# A nanobody against immunity protein 53

The starting design was a 123-residue nanobody (VHH) directed at immunity protein 53 of a polymorphic toxin system from Micromonosporaceae, possibly a single domain of that protein. It sat with its third binding loop, CDR3, along a target strand and against the neighbouring helix. All structures and outcomes described here were predicted by computation, and none was measured.

Target sequence: MGWDECLPELLAHLGEMGLVGLVKIDGEREHKPWTVVISGEGLDGASIRVDGNSLDYCLRHAIAALREHFPGELALD

Starting nanobody, numbered sequentially rather than by an antibody scheme: QLQLVESGGGLVQAGGSLRLSCTASGFVGDMGWFRQGPGKEREFVASITWGGSNTYYADSVKGRFTISRDNAKNTLYLQMNSLKSEDTAVYYCAATNLILPVTPLRESEVKYWGKGTRVTVSS

A model of the two together, with the target as the first chain:
Amino acid sequence: MGWDECLPELLAHLGEMGLVGLVKIDGEREHKPWTVVISGEGLDGASIRVDGNSLDYCLRHAIAALREHFPGELALD
Amino acid sequence: QLQLVESGGGLVQAGGSLRLSCTASGFVGDMGWFRQGPGKEREFVASITWGGSNTYYADSVKGRFTISRDNAKNTLYLQMNSLKSEDTAVYYCAATNLILPVTPLRESEVKYWGKGTRVTVSS
Repeated sequence: MGWDECLPELLAHLGEMGLVGLVKIDGEREHKPWTVVISGEGLDGASIRVDGNSLDYCLRHAIAALREHFPGELALD
Repeated sequence: QLQLVESGGGLVQAGGSLRLSCTASGFVGDMGWFRQGPGKEREFVASITWGGSNTYYADSVKGRFTISRDNAKNTLYLQMNSLKSEDTAVYYCAATNLILPVTPLRESEVKYWGKGTRVTVSS
């Protein structure tokens, strides 16, 4: 099951972590219309951004980057 | 004010090696190196994600240059081996507040620039 099938649970968990999650589809872009941004004070003022051709791709890479920043605390199944 | 301070530039013979360092005064996301040679536009050299898991290189430096970072010291490195006269340039440390796990750092995304450190490769 991909992350896009668990999006409500994922977003709720990000909120519980005090983070901001944004998922955007931009039909005006010809390529990579999906964007995922994860931000928040817990990222020391940084923002994770992935643009891609599918939501699952964007989520996989954004979550991997988040896990790198918060090792061991992001156990979503 | 966030500052990036480069060091390690100098004069080196062709075929030699040089290691550049860049220390950030506070937290930054992705970091990279750009360079500007005499009479040329500034060009991308290399970038590294905040976590260090992805690195990107310009074709002209692949296999010769290695980018790395030590987040405990807020320091970015560029190991330059097999130097050529074409590598002569001012090298700029660059940083952004973004973490871009699947793309190299683009100049348009750079938020902070260092003053640059000069590298001269003699024949």

In CDR3, Asn97 and Ile99 made backbone hydrogen bonds with target Ser47, and Ile99 also paired with target Arg49. The Ile99 side chain lay against the target's Ala46 and Ile48, Pro101 against its Val50, His61 and Ala65, and Val102 against its Tyr57 and His61. From CDR1, Phe27 covered target Asp44 and Ala46. From CDR2, Trp50 met target His69, and Ser53 hydrogen-bonded to target Glu68.

Each variant was built on, and compared with, the best design so far, called the working design.

## The strand edge and its surroundings

Predicted binding deteriorated sharply after F27L and L98I together. Phe27 had covered target Asp44 and Ala46, whereas Leu98 only grazed target Ser47. The variant had no reliable pose, and although losing the aromatic ring was a plausible cost, the two effects could not be separated.

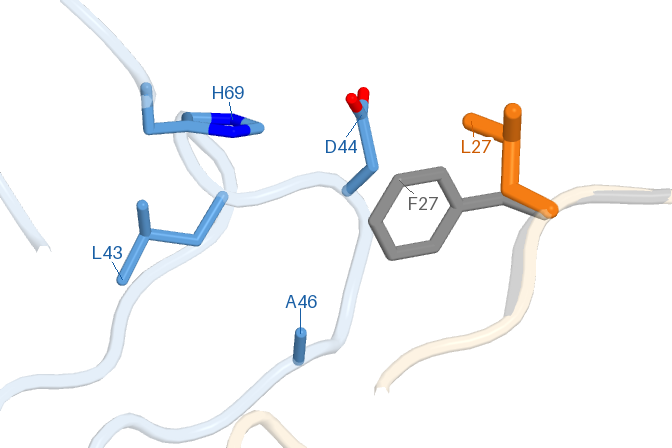
F27L laid onto the earlier pose, with the old side chain gray, the new one orange, and target Leu43, Asp44, Ala46 and His69 blue. Here and below, any dashes link polar atoms that lie close in one sampled model; only those that persist from model to model count as bonds in the text.

The G51K variant was predicted to bind about as tightly as the working design and was not kept. Glycine had brushed target Glu68, while lysine rested on target His69. Binder Pro101 lost contact with target His61, perhaps offsetting that gain.

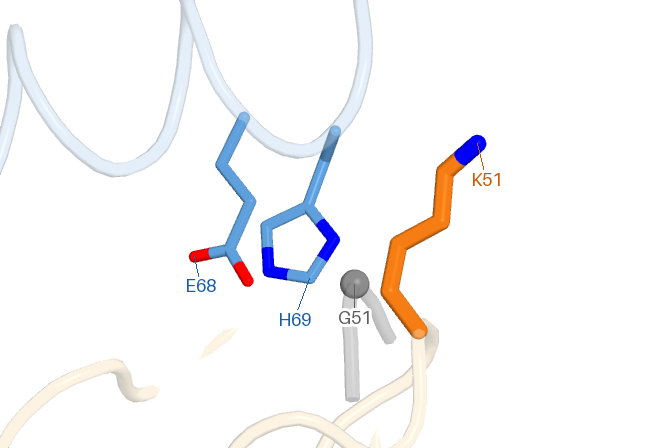
G51K beside target Glu68 and His69.

L98Q appeared strongly detrimental to modelled binding. Leucine's slight contact with target Ser47 did not explain this, and the glutamine variant could not be placed with confidence. A hydrophobic side chain here may have helped CDR3 hold its shape.

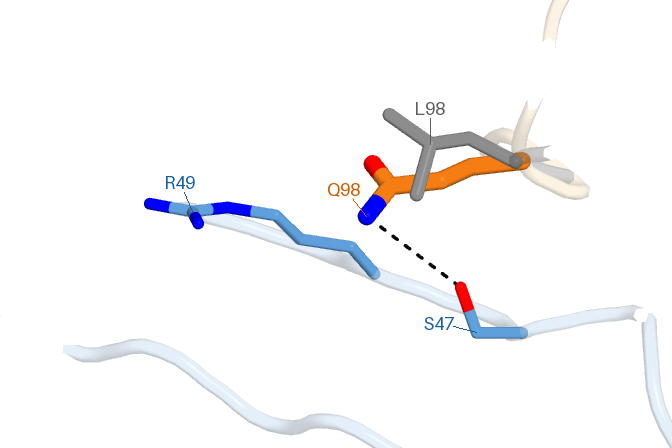
L98Q near target Ser47 and Arg49.

For L100I, the computed call was worse. Leu100 had only skimmed target Arg49, and the new pose was uncertain. Branching closer to the backbone may have disturbed the loop beside its paired segment.

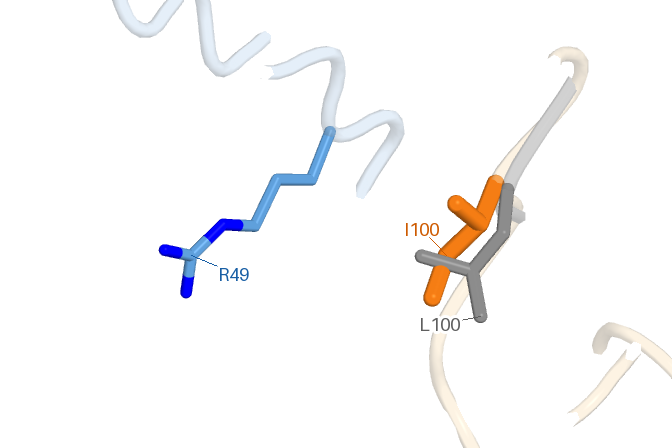
L100I next to target Arg49.

Predicted binding fell steeply after E109L. Binder Glu109 had no consistent target contact, and the variant gave no dependable pose, so the contacts left this loss unexplained.

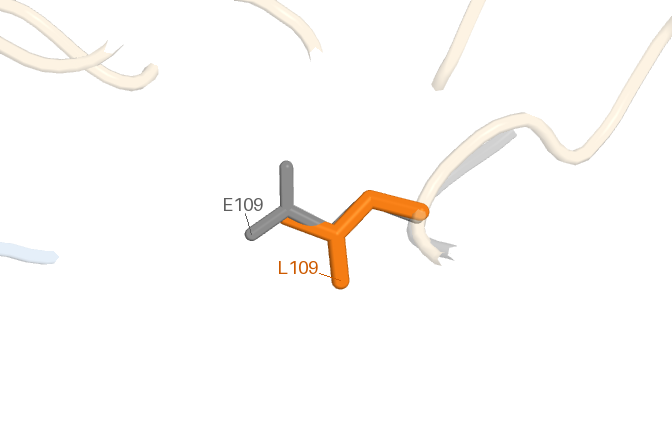
E109L, with no target residue close enough to draw.

The variant combining G51R and N97Y was predicted to bind far less tightly than the working design. Gly51 had lain at the edge of target Glu68, and Asn97 had paired with the backbone of target Ser47. Both side chains grew considerably, but neither substitution could be singled out, and the new pose was unresolved.

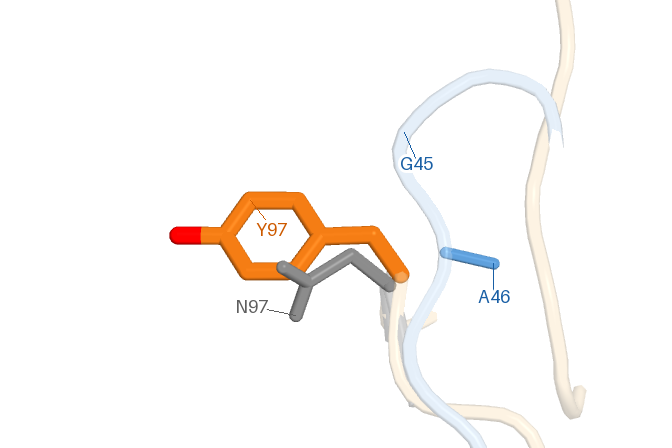
N97Y laid onto the earlier pose near target Gly45 and Ala46.

## The helix face and the adjoining loop

W50Y appeared beneficial to modelled binding and entered the working design. Tyrosine kept tryptophan's contact with target His69, while binder Ile99 gained target Phe70 and binder Pro101 lost target His61. The smaller ring may have preserved aromatic packing while letting CDR3 settle toward the end of the helix.

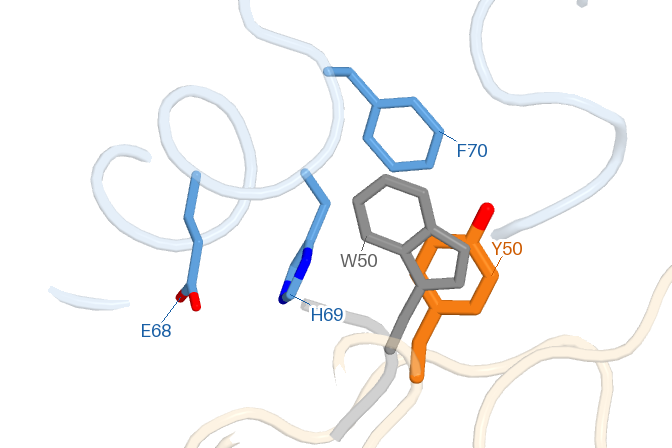
W50Y with target Glu68, His69 and Phe70.

For F27I with L98F, the computed call was far worse. No trustworthy pose showed what replaced the contacts of Phe27 with target Asp44 and Ala46, or the light touch of Leu98 on target Ser47. Removing one ring, adding the other, or both could have been responsible.

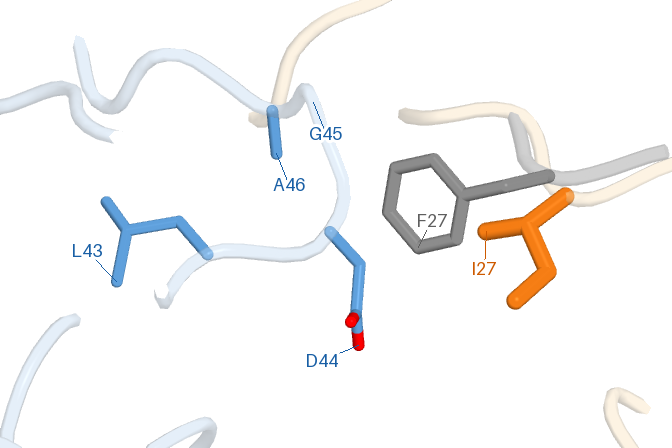
F27I laid onto the earlier pose beside target Leu43, Asp44, Gly45 and Ala46.

Predicted binding deteriorated greatly after F27W and V102K, and the nanobody could not be reliably positioned. The first substitution enlarged the ring that had faced target Asp44 and Ala46. The second put a charge where valine had packed against target His61. Either might have spoiled the fit.

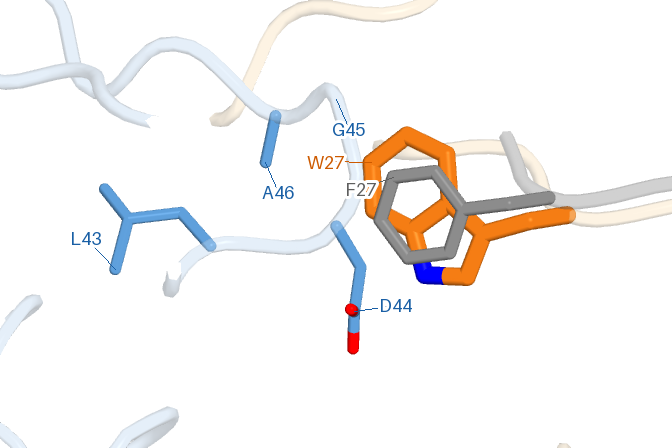
F27W with target Leu43, Asp44, Gly45 and Ala46.

The variant carrying N97H and I99F was expected to bind much less tightly than the working design. Both original residues had paired with the target strand, and Ile99 had also nestled against target Ala46, Ile48 and Phe70. Phenylalanine may have fitted that space poorly, though the pose was uncertain and this variant alone could not assign the loss.

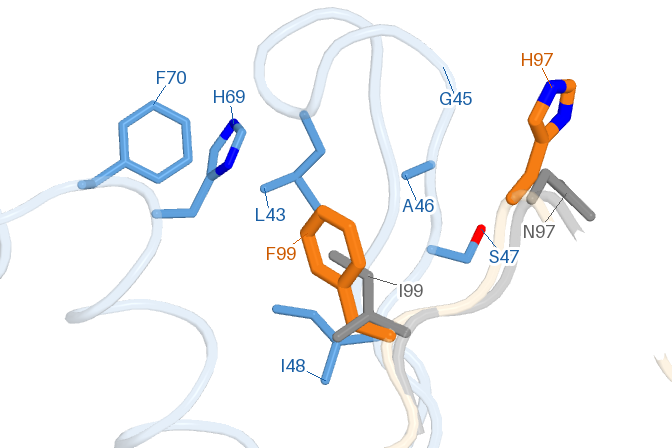
I99F and N97H among target Leu43, Gly45 through Ile48, His69 and Phe70.

G51W appeared highly detrimental to computed binding. Tryptophan packed against target His69, which glycine had scarcely reached, but binder Tyr50 lost His69 and binder Ile99 lost target Phe70. New contacts from Phe27 to target Gly45 and from Pro101 to target Ile48 evidently did not compensate. Unlike the flexible lysine tried earlier, the rigid ring seemed to displace its aromatic neighbour.

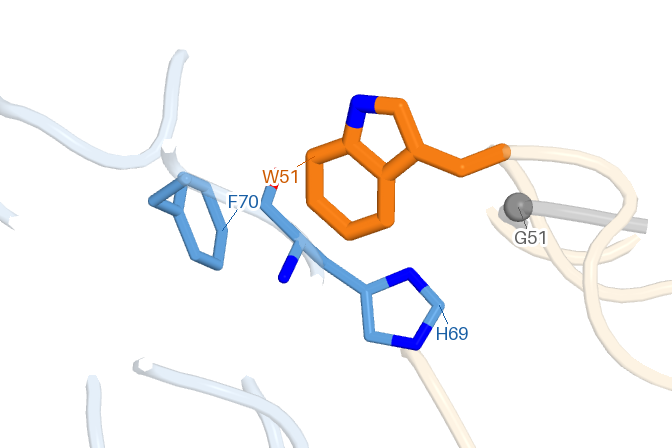
G51W beside target His69 and Phe70.

For P101L, the predicted outcome was far worse. Proline had rested on target Val50 and Ala65, bridging strand and helix, and the leucine variant found no convincing placement. Proline's compact shape and restricted backbone probably mattered more than hydrophobicity alone.

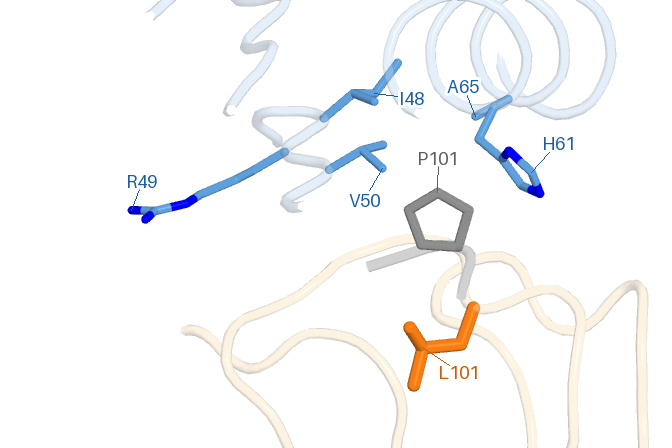
P101L among target Ile48, Arg49, Val50, His61 and Ala65.

Predicted binding remained comparable after S53N, which was not retained. Serine by then made only marginal contact with target Glu68, and asparagine formed a hydrogen bond to it. Binder Arg106 gained a salt bridge with target Asp51, but binder Glu109 also approached that aspartate, so repulsion may have offset the gains.

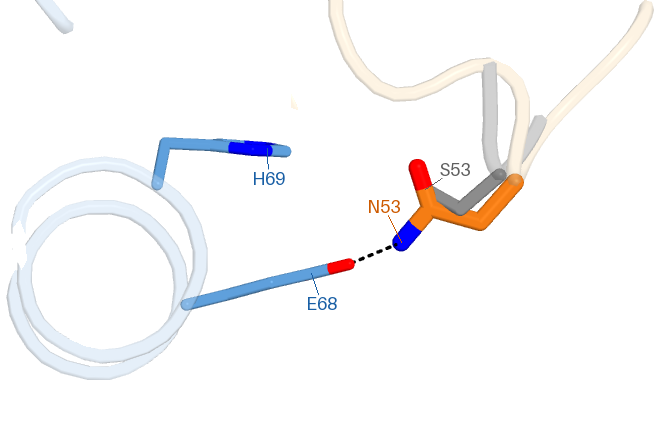
S53N near target Glu68 and His69.

## The paired backbones and the loop beside them

The L98E variant was predicted to bind far less tightly than the working design. Leucine had made little contact with target Ser47, and glutamate left the pose undefined. Together with L98Q, this suggested that the position needed a nonpolar residue, perhaps for packing within the nanobody.

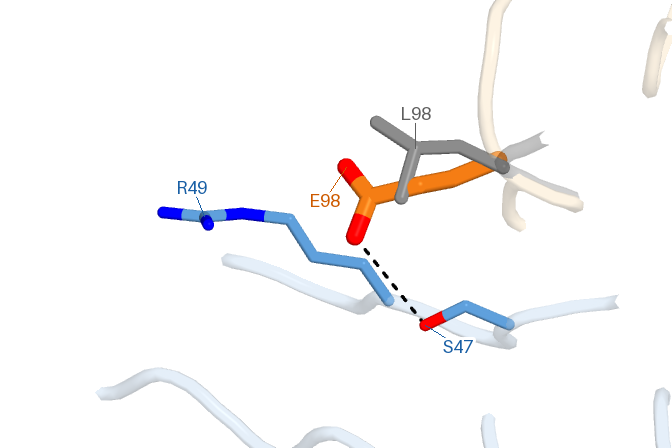
L98E near target Ser47 and Arg49.

N97H alone appeared inconsequential for modelled binding and was set aside. Histidine kept the backbone hydrogen bond with target Ser47, an interaction that needs no particular side chain, although binder Phe27 lost target Asp44. This tolerance pointed to I99F as the likely cause of the loss when the two were combined.

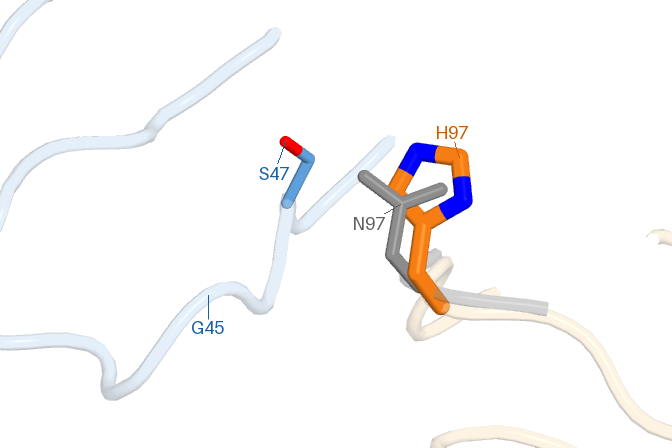
N97H beside target Gly45 and Ser47.

For V28K, the computed call was better, and it joined W50Y in the working design. Valine had made no lasting target contact, whereas lysine reached target Asp44, plausibly helped by their opposite charges. Binder Ile99 gained target His69, while Phe27 lost target Asp44 and Ala46, so CDR1 now met this loop through a different residue.

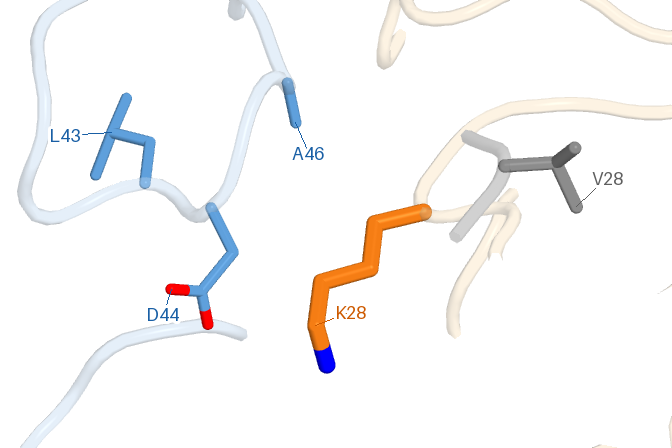
V28K with target Leu43, Asp44 and Ala46.

Predicted binding deteriorated severely after I99L. Isoleucine had paired with the backbone of target Ser47 and Arg49 and packed against target Ile48, His69 and Phe70, while its isomer yielded no reliable pose. As with phenylalanine, the likely cost was the loss of a β-branched side chain, which favors strand geometry and seemed to match this surface.

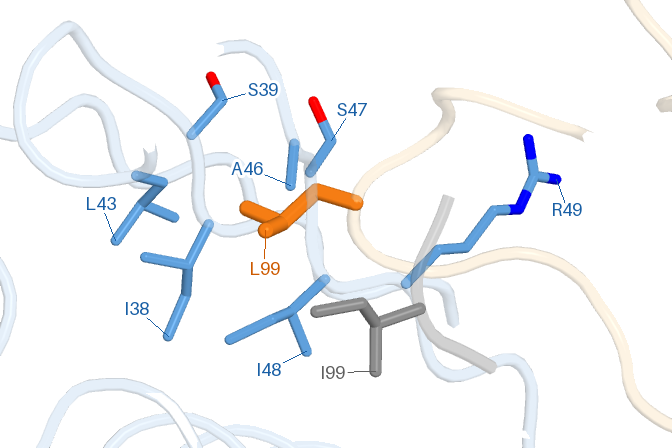
I99L laid onto the earlier pose among target Ile38, Ser39, Leu43 and Ala46 through Arg49.

The variant combining L98I and L100M was predicted to bind more tightly than the working design, and both substitutions were kept. Ile98 lightly touched target Arg49 as well as Ser47, which leucine had already grazed. Met100 only brushed target Arg49, against which Leu100 had by then been packing. These small changes did not explain the gain, and neither substitution could be credited alone. The result did cast suspicion on F27L in the earlier pairing with L98I, although the background differed.

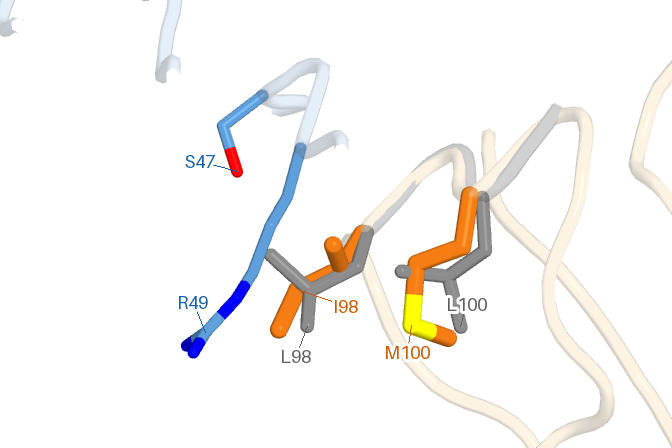
L98I and L100M beside target Ser47 and Arg49.

## The interface as a whole

The best design overall carried V28K, W50Y, L98I and L100M: QLQLVESGGGLVQAGGSLRLSCTASGFKGDMGWFRQGPGKEREFVASITYGGSNTYYADSVKGRFTISRDNAKNTLYLQMNSLKSEDTAVYYCAATNIIMPVTPLRESEVKYWGKGTRVTVSS

Its predicted binding was far better than that of the starting design, though the interface was modelled with only moderate confidence. CDR3 retained its strand pairing, and Asn97 also hydrogen-bonded to the backbone of target Gly45. Lys28 formed a salt bridge with target Asp44 and touched target Phe70. Arg106 formed another with target Asp51, while lying near the like-charged target Arg49.

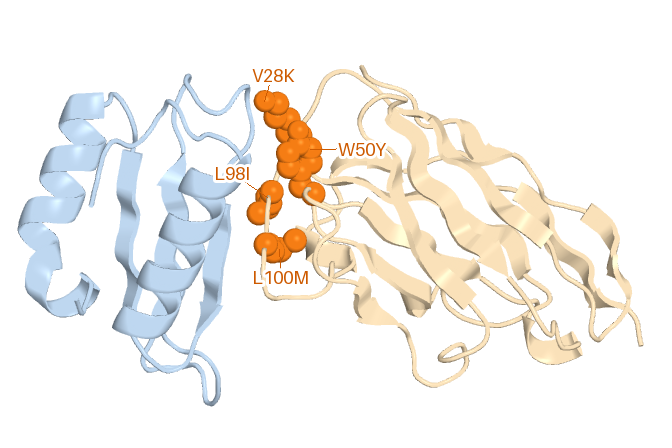
The final complex, with the target pale blue, the binder pale orange and the substituted side chains as orange spheres.

The predictions favored a binder that paired its backbone with target Ser47 and Arg49 and set compact hydrophobic residues along the strand and helix: Ile99 against the target's Ile48 and Phe70, Pro101 against its Val50 and Ala65, and Val102 against its Tyr57 and His61. Around this core, they favored tyrosine at binder position 50, facing target His69, and lysine at position 28, facing target Asp44. Binder position 97 accepted asparagine or histidine, and position 98 suited an aliphatic residue, with isoleucine doing best in company with Met100.

The changes to avoid in the binder, by the same predictions, were polar or acidic residues at 98, leucine and probably phenylalanine at 99, isoleucine at 100, leucine at 101 or 109, and tryptophan at 51. Keeping Phe27 also looked prudent, although it was only ever changed alongside another residue.